# Fitting a minibinder to integration host factor subunit beta

A phenylalanine stands on a strand of the target, integration host factor subunit beta, in a site that extends across neighbouring strands, loops and helices. The binder is a helical miniprotein of 92 residues.

Target sequence: MTKAELISEVARKTGLPRKDVGLVINAVLEALKEAFFRKERVELRGFGVFMTKTRKPRVGRNPRTKEEVRIPSRTVVVFKPSKVIKENL

Starting binder sequence: SDAFEEFKKSYEELLDELRELLEKSNGDNRKYIIALIATAEVLFEYGEKEFEKAKNKGDDEDDEDEREKILEFLALLFAGIAIAAEKILKSS

Predicted structure:
């Protein structure tokens, strides 16, 4: 399901203009981005926790050219499901 | 299916919180909250169908990973909805 498909279905369900629905969905996505940029722990009770981890820089190798490639430090989002969820997958 | 039932409890709590916020809201905030509720409902219905498809494929490790990724996707967006709703409370 794409963002455009989500906007269309919500607009259909609510009777709101697509533009207004798009602003709301964009606000949801921006709220997540802001939380992760600030490295905030994002918890949904009973379900799990989203957090950020900073991966250390390393040296990789281009498998095609065999040249060394510097892989910079990067921040990734990691999900830790609750024990109840994980045990019942 | 059991994991989705646990997820459903969290989804229902989020909806209850959003509906309480709607009852207390006025003006422009009402349309915003109505859109948040509908977004959660659309995502839940999509996630329910996708989880059922993944469940019907089998129970090996790849199928469990697919089911977990579906729930992770939903949880991420529901967390975003909850954060967006909190911003409305702070501005009211």
């Amino acid at each position: 399901m794409t963002k455009a498909e989500l906007i269309s279905e919500v607009a259909r369900k609510t009777g709101l203009p697509r533009k207004d629905v798009g602003l709301v969905i964009n606000a949801v996505l921006e709220a997540l981005k802001e939380a992760f940029f600030r490295k905030e722990r994002v918890e949904l009770r009973g379900f799990g926790v989203f957090m950020t981890k900073t991966r250390k820089p390393r040296v990789g190798r281009n498998p095609r050219t065999k040249e060394e490639v510097r892989i910079p430090s990067r921040t990734v989002v990691v999900f830790k499901p609750s024990k109840v969820i994980k045990e019942n997958l | 299916s059991d994991a989705f039932e646990e997820f459903k409890k969290s989804y229902e709590e989020l909806l209850d919180e959003l509906r309480e916020l709607l009852e207390k809201s006025n003006g422009d905030n009402r349309k915003y909250i109505i859109a948040l509720i509908a977004t959660a409902e659309v995502l839940f219905e999509y996630g329910e169908k996708e989880f059922e498809k993944a469940k019907n494929k089998g129970d090996d490790e790849d199928d469990e990973d697919e089911r977990e990724k579906i729930l992770e996707f939903l949880a991420l967006l529901f967390a975003g909805i909850a954060i967006a709703a909190e911003k409305i409370l702070k501005s009211s």

That phenylalanine is the target's F47. Every structure and outcome here is a model's prediction, untested by experiment. Each step makes substitutions in the incumbent, the best binder so far, and is compared with it. Substituted positions belong to the binder, and the residues they contact belong to the target.

1. Is the F7H, L71N, K87R variant predicted to bind more strongly than the starting design? No, more weakly. F7 on helix 1 and L71 on helix 3 both lie against target F47, whereas their polar replacements hold no lasting contact. R87 only grazes E34, with which the lysine forms a salt bridge. The pose shifts, plausibly because F47 loses two nonpolar partners.

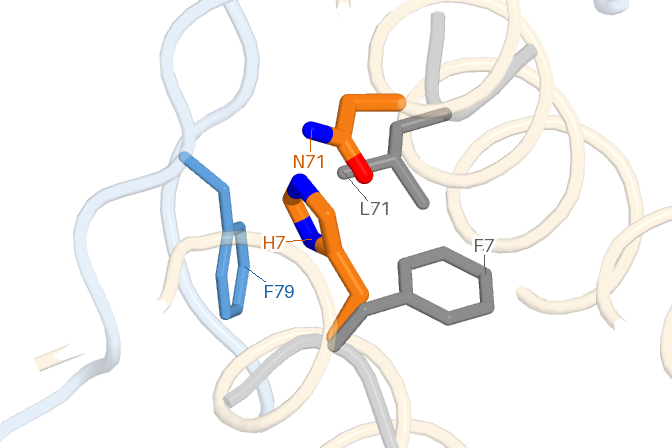
F7H and L71N near target F79, with the old binder laid onto the new pose; in close-ups, old side chains are gray, new ones orange and target residues blue. Dashes in these pictures mark polar contacts in a single prediction; the text counts only contacts that most of the models share.

2. What is the predicted effect of F7Q, E41L and A79Q on binding? Negative, and strongly so. In the incumbent, F7 meets target F47, E41 on helix 2 pairs with K13, and A79 on helix 3 sits close to L32 and V42. The variant cannot be placed reliably, so a lost aromatic contact, a lost charge pair and crowding by Q79 are only possible causes.

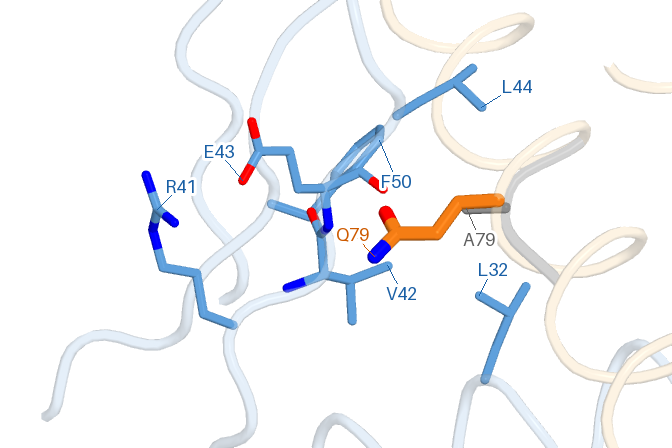
A79Q among target L32, V42, L44 and F50, with the variant laid onto the earlier pose.

3. What do Y32F, A38G and E64M do to predicted affinity? They leave it about unchanged, and the incumbent stays. On helix 2, F32 covers target V24 and A27 just as the tyrosine does, suggesting that the hydroxyl matters little. Positions 38 and 64 only brush the target, before and after.

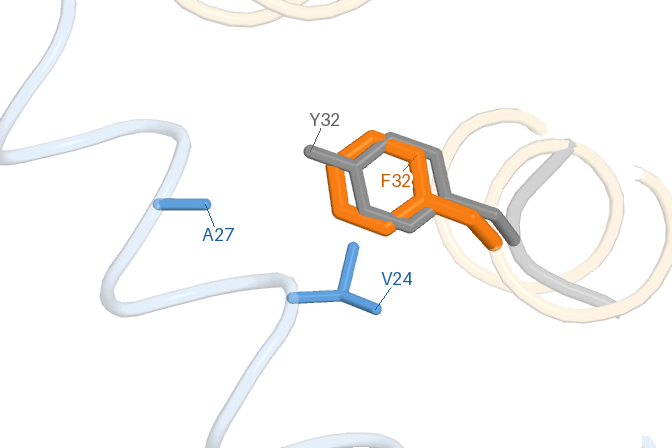
Y32F beside target V24 and A27.

4. Does predicted binding drop with D2N, S10L and E72I? No, it holds roughly steady, and the incumbent remains. N2 adds a hydrogen bond to target N88. L10 trades the serine's hydrogen bond to the R45 backbone for contact with L44 and F47, and I72 adds F47 to its neighbours F50 and F79. Binder A3, however, lets go of N88 and L89, which may offset these gains.

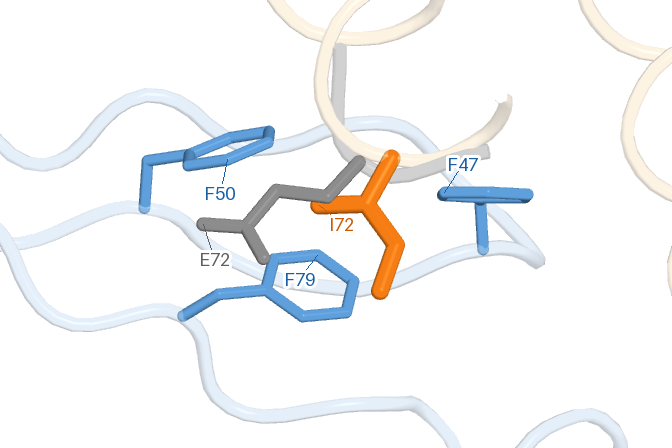
E72I with target F47, F50 and F79.

5. What would you expect D2N, E72I and I83M to do to binding strength, if anything? Probably nothing, by prediction, so they are not kept. N2 again bonds to target N88, and I72 keeps F50 and F79. On helix 3, M83 reaches L32 as well as the isoleucine's partners, A31 and V42. Once more, binder A3 loses its hold.

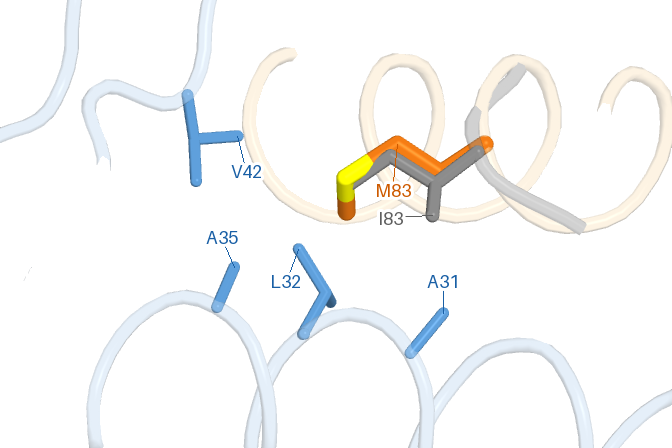
I83M among target A31, L32, A35 and V42.

6. Are A3K, E6D and Y32H predicted to be beneficial, detrimental or neutral? Detrimental. K3 still touches target N88 and L89 but lacks the alanine's backbone hydrogen bond. The shorter D6 leaves V84 and I85 to bond with N88, while H32 keeps V24 and loses A27. Binder S10 and E13 also release R45. Reduced cover of nonpolar surface may contribute to the decline.

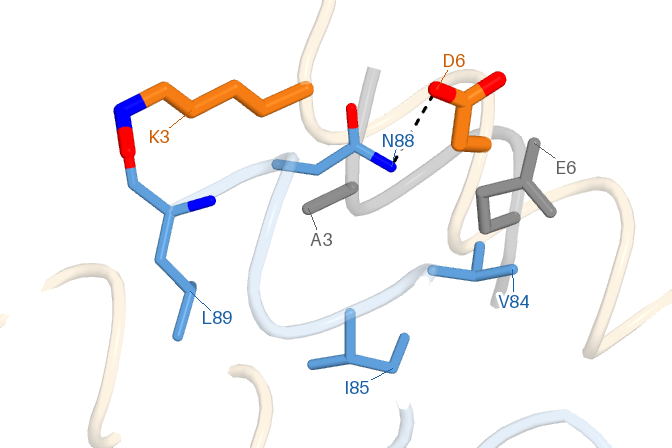
A3K and E6D near target V84, I85, N88 and L89.

7. Is the Y46M, A75I, I83V variant a stronger predicted binder than the incumbent? No, far weaker. M46 touches target M1 but loses the tyrosine's hydrogen bond to its backbone, and V83 keeps A31 without V42. A75 nestles against F47 and F50, while I75 meets V77 instead, in a shifted pose. A branched side chain may be too bulky beside those rings.

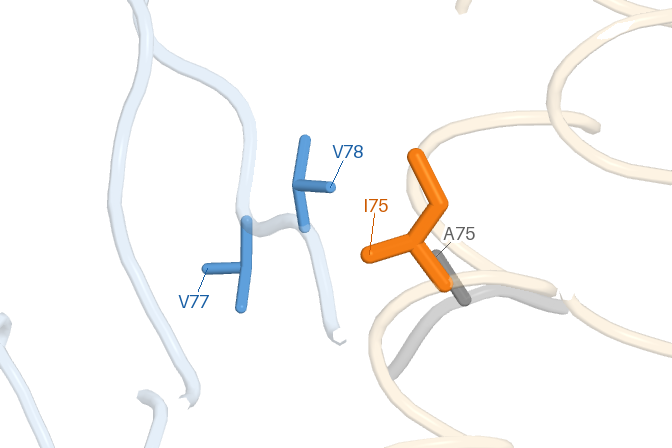
A75I near target V77 and V78, with the old binder laid onto the new pose.

8. How do A38M, T39K and G80L affect predicted binding? Negatively, by a wide margin. In the incumbent, A38 skims target V10, K13 and T14, T39 rests on L6, and G80 on helix 3 lies near V28, A31 and L32. No dependable arrangement emerges for the variant. Enlarging all three, and putting a charge beside L6, may prevent a close approach.

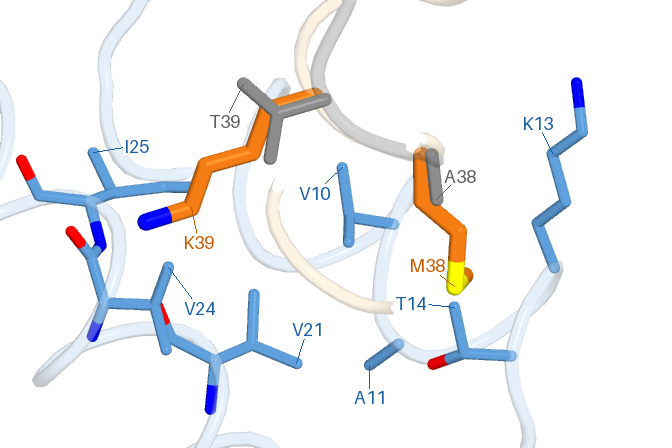
T39K and A38M near target V10, K13, T14, V24 and I25, with the variant laid onto the earlier pose.

9. What do E6H, E68D and G80L do to computed affinity? They lower it sharply. H6 gives up target V84 and I85, and D68 gives up L89. L80 presses on A31 and L32, which the glycine scarcely reaches, but the binder moves. The leucine may be propping the two proteins apart.

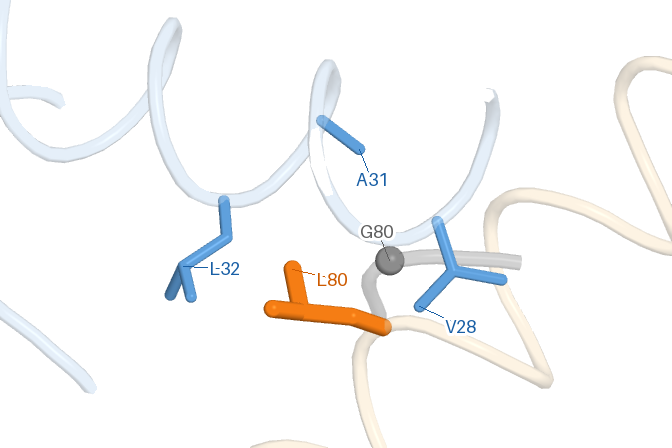
G80L facing target V28, A31 and L32.

10. With E68S, G80I and I83L, does modelled binding drop? Yes, steeply. I80 gains full contact with target V28, A31 and L32, yet L83 loses A31 and V42, and S68 loses L89. The pose shifts here too, consistent with there being little room at position 80.

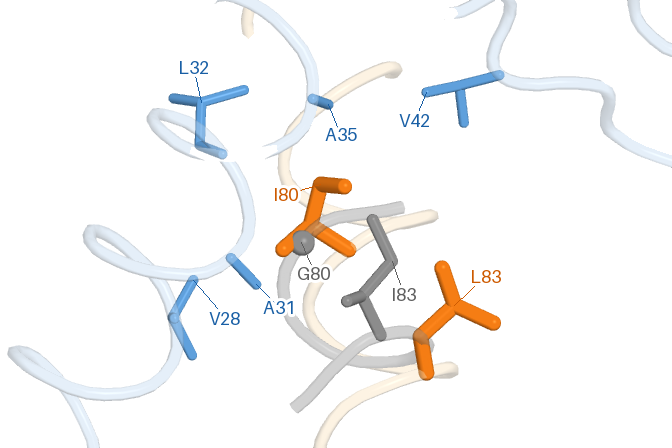
G80I and I83L near target V28, A31, L32, A35 and V42.

11. How would you expect A3M, E72I and A84V to change binding strength, if at all? They probably strengthen it, by prediction, and this variant becomes the incumbent. M3 leaves target N88 and L89 for F47. I72 offers F50 and F79 a nonpolar partner in place of a charged one, and V84 on helix 3 adds A27 to the alanine's contact with V28. Since E72I also appears in two neutral steps, the other substitutions or the combination probably matter.

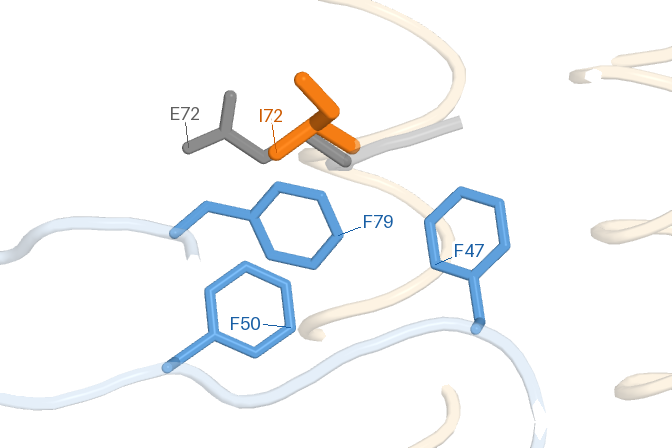
E72I against target F47, F50 and F79.

12. Which label fits the prediction for E6A, F73G and L89M: beneficial, detrimental or neutral? Neutral, so the incumbent stands. A6 retains target I85 and drops V84, apparently at little cost. Binder positions 73 and 89 have no persistent contact with the target in either form.

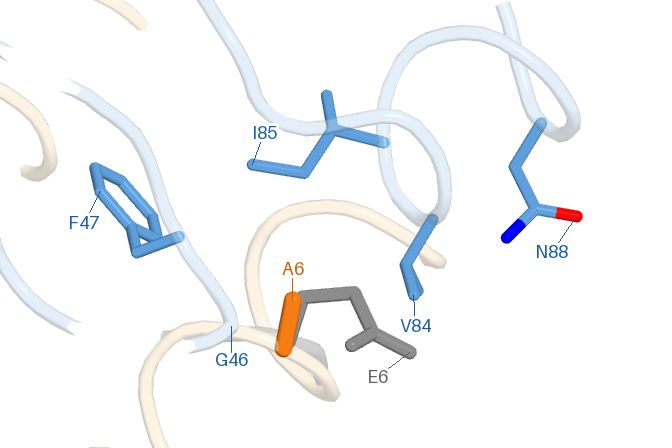
E6A near target F47, V84, I85 and N88.

13. Is the S10L, I83M, S92Q variant predicted to bind more strongly than the incumbent? Yes, and it takes over. L10 exchanges the hydrogen bond to target R45 for contact with F47, while keeping L44. M83 adds L32, and the terminal Q92 stays clear of the target. Binder I72 gains F47 and A79 gains L44, though F7 and F78 lose those respective partners. Fuller nonpolar packing is the likely reason. S10L and I83M appear separately in neutral steps 4 and 5, so their value may depend on context.

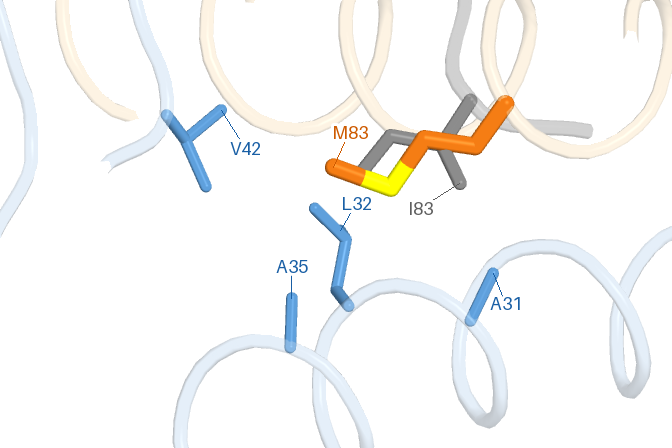
I83M with target A31, L32, A35 and V42.

14. What is the computed effect of T39M, L71F and L77M on binding? Negative. M39 extends beyond target L6 to I25 and V28, and M77 firms up a light contact with L29. But F71 loses the leucine's slight touch on F47, and binder M3 and I72 leave that ring too. The gains seem not to repay the losses around F47.

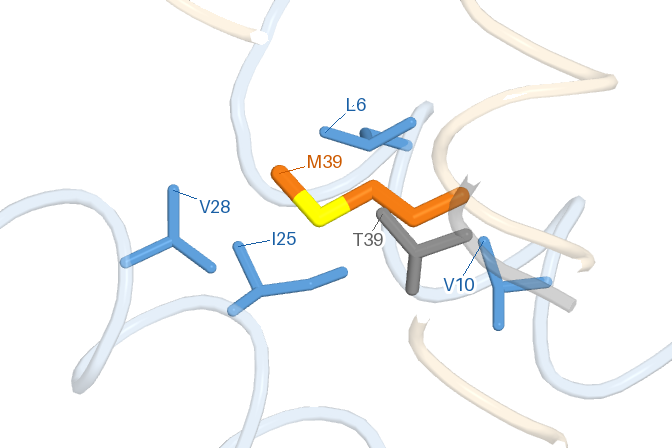
T39M among target L6, V10, I25 and V28.

15. What do T39M, G80L and M83N do to predicted affinity? They lower it. M39 again reaches target I25 and V28, and L80 meets A31 and L32. The polar N83, though, abandons the methionine's contacts with A31, L32 and V42. That loss and crowding at position 80 are both plausible causes.

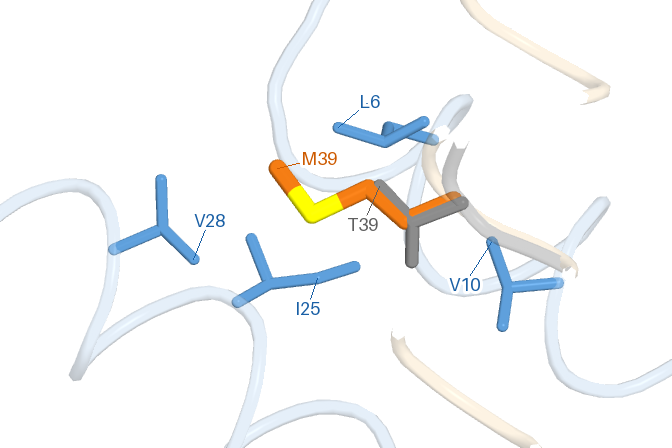
T39M beside target L6, V10, I25 and V28.

16. Does predicted binding fall with V42I, L76F and L77I? Yes, it falls. On helix 2, I42 keeps target L6, E9 and V10 and adds K13. F76 retains the leucine's partners L32, F36 and F50, and position 77 remains marginal. These contacts do not explain the result, although elsewhere binder M3 slips off F47 and I85.

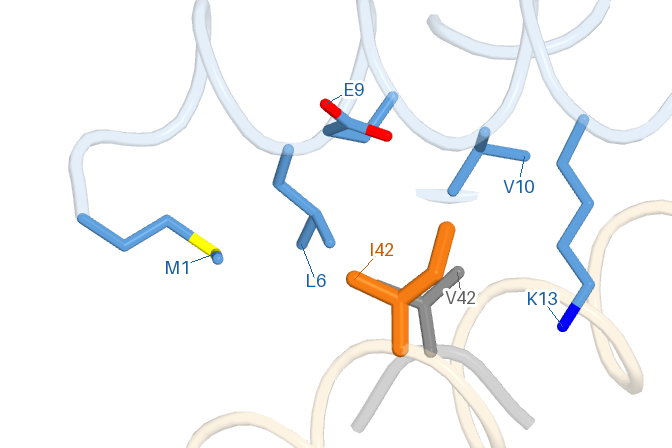
V42I near target M1, L6, E9, V10 and K13.

17. What would you expect of Y32D, E68I and L76N for binding strength? They probably weaken it greatly, by prediction. D32 loses target V24, I68 loses a faint contact with L89, and N76 loses L32, F36 and F50. The pose shifts, presumably because small polar groups are poor partners for these greasy surfaces.

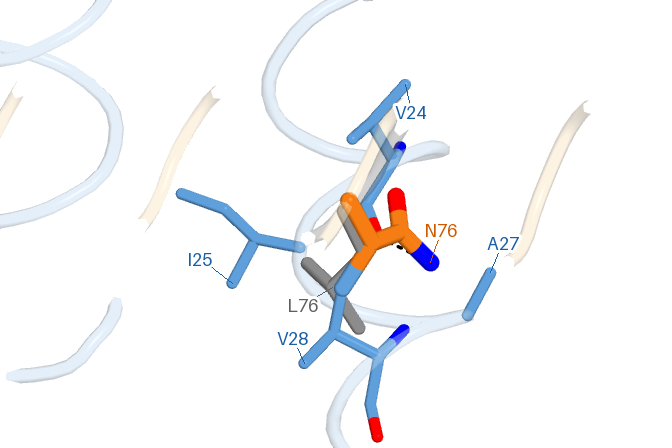
L76N near target V24, I25, A27 and V28, with the old binder laid onto the new pose.

The best design overall comes from step 13 and carries A3M, S10L, E72I, I83M, A84V and S92Q. It is predicted to bind far better than the start, with a confidently modelled interface.

Final binder sequence: SDMFEEFKKLYEELLDELRELLEKSNGDNRKYIIALIATAEVLFEYGEKEFEKAKNKGDDEDDEDEREKILIFLALLFAGIAMVAEKILKSQ

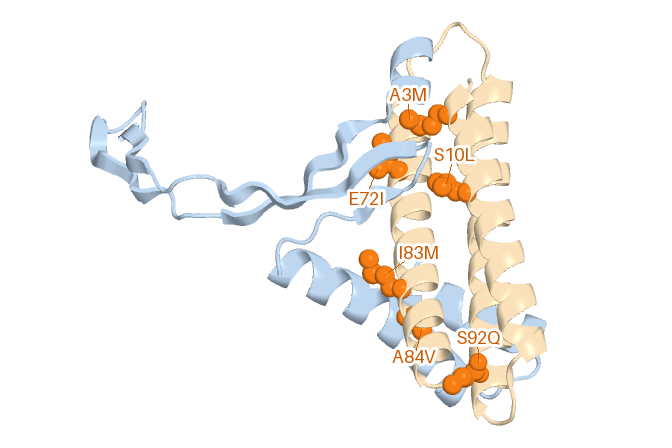
The final complex, with the target pale blue, the binder pale orange and side chains that differ from the start as orange spheres.

The predictions favor nonpolar cover around target F47, supplied by binder M3, L10, I72 and a small A75, with I72 also meeting F50 and F79. Along helix 3, they favor leucine at 76 against target L32, F36 and F50, methionine at 83 against A31, L32 and V42, and valine at 84 against A27 and V28. On helix 2, an aromatic residue at binder position 32 covers target V24, while binder T39, V42 and L43 meet L6. Salt bridges join binder E41 and E45 to target K13, and binder K31 to D20.

The predictions disfavor polar replacements at binder positions 76 and 83, aspartate at 32, and enlargement of A75, G80 or T39, even where this adds contacts. Because the substitutions always come in groups, these preferences are inferences about individual positions.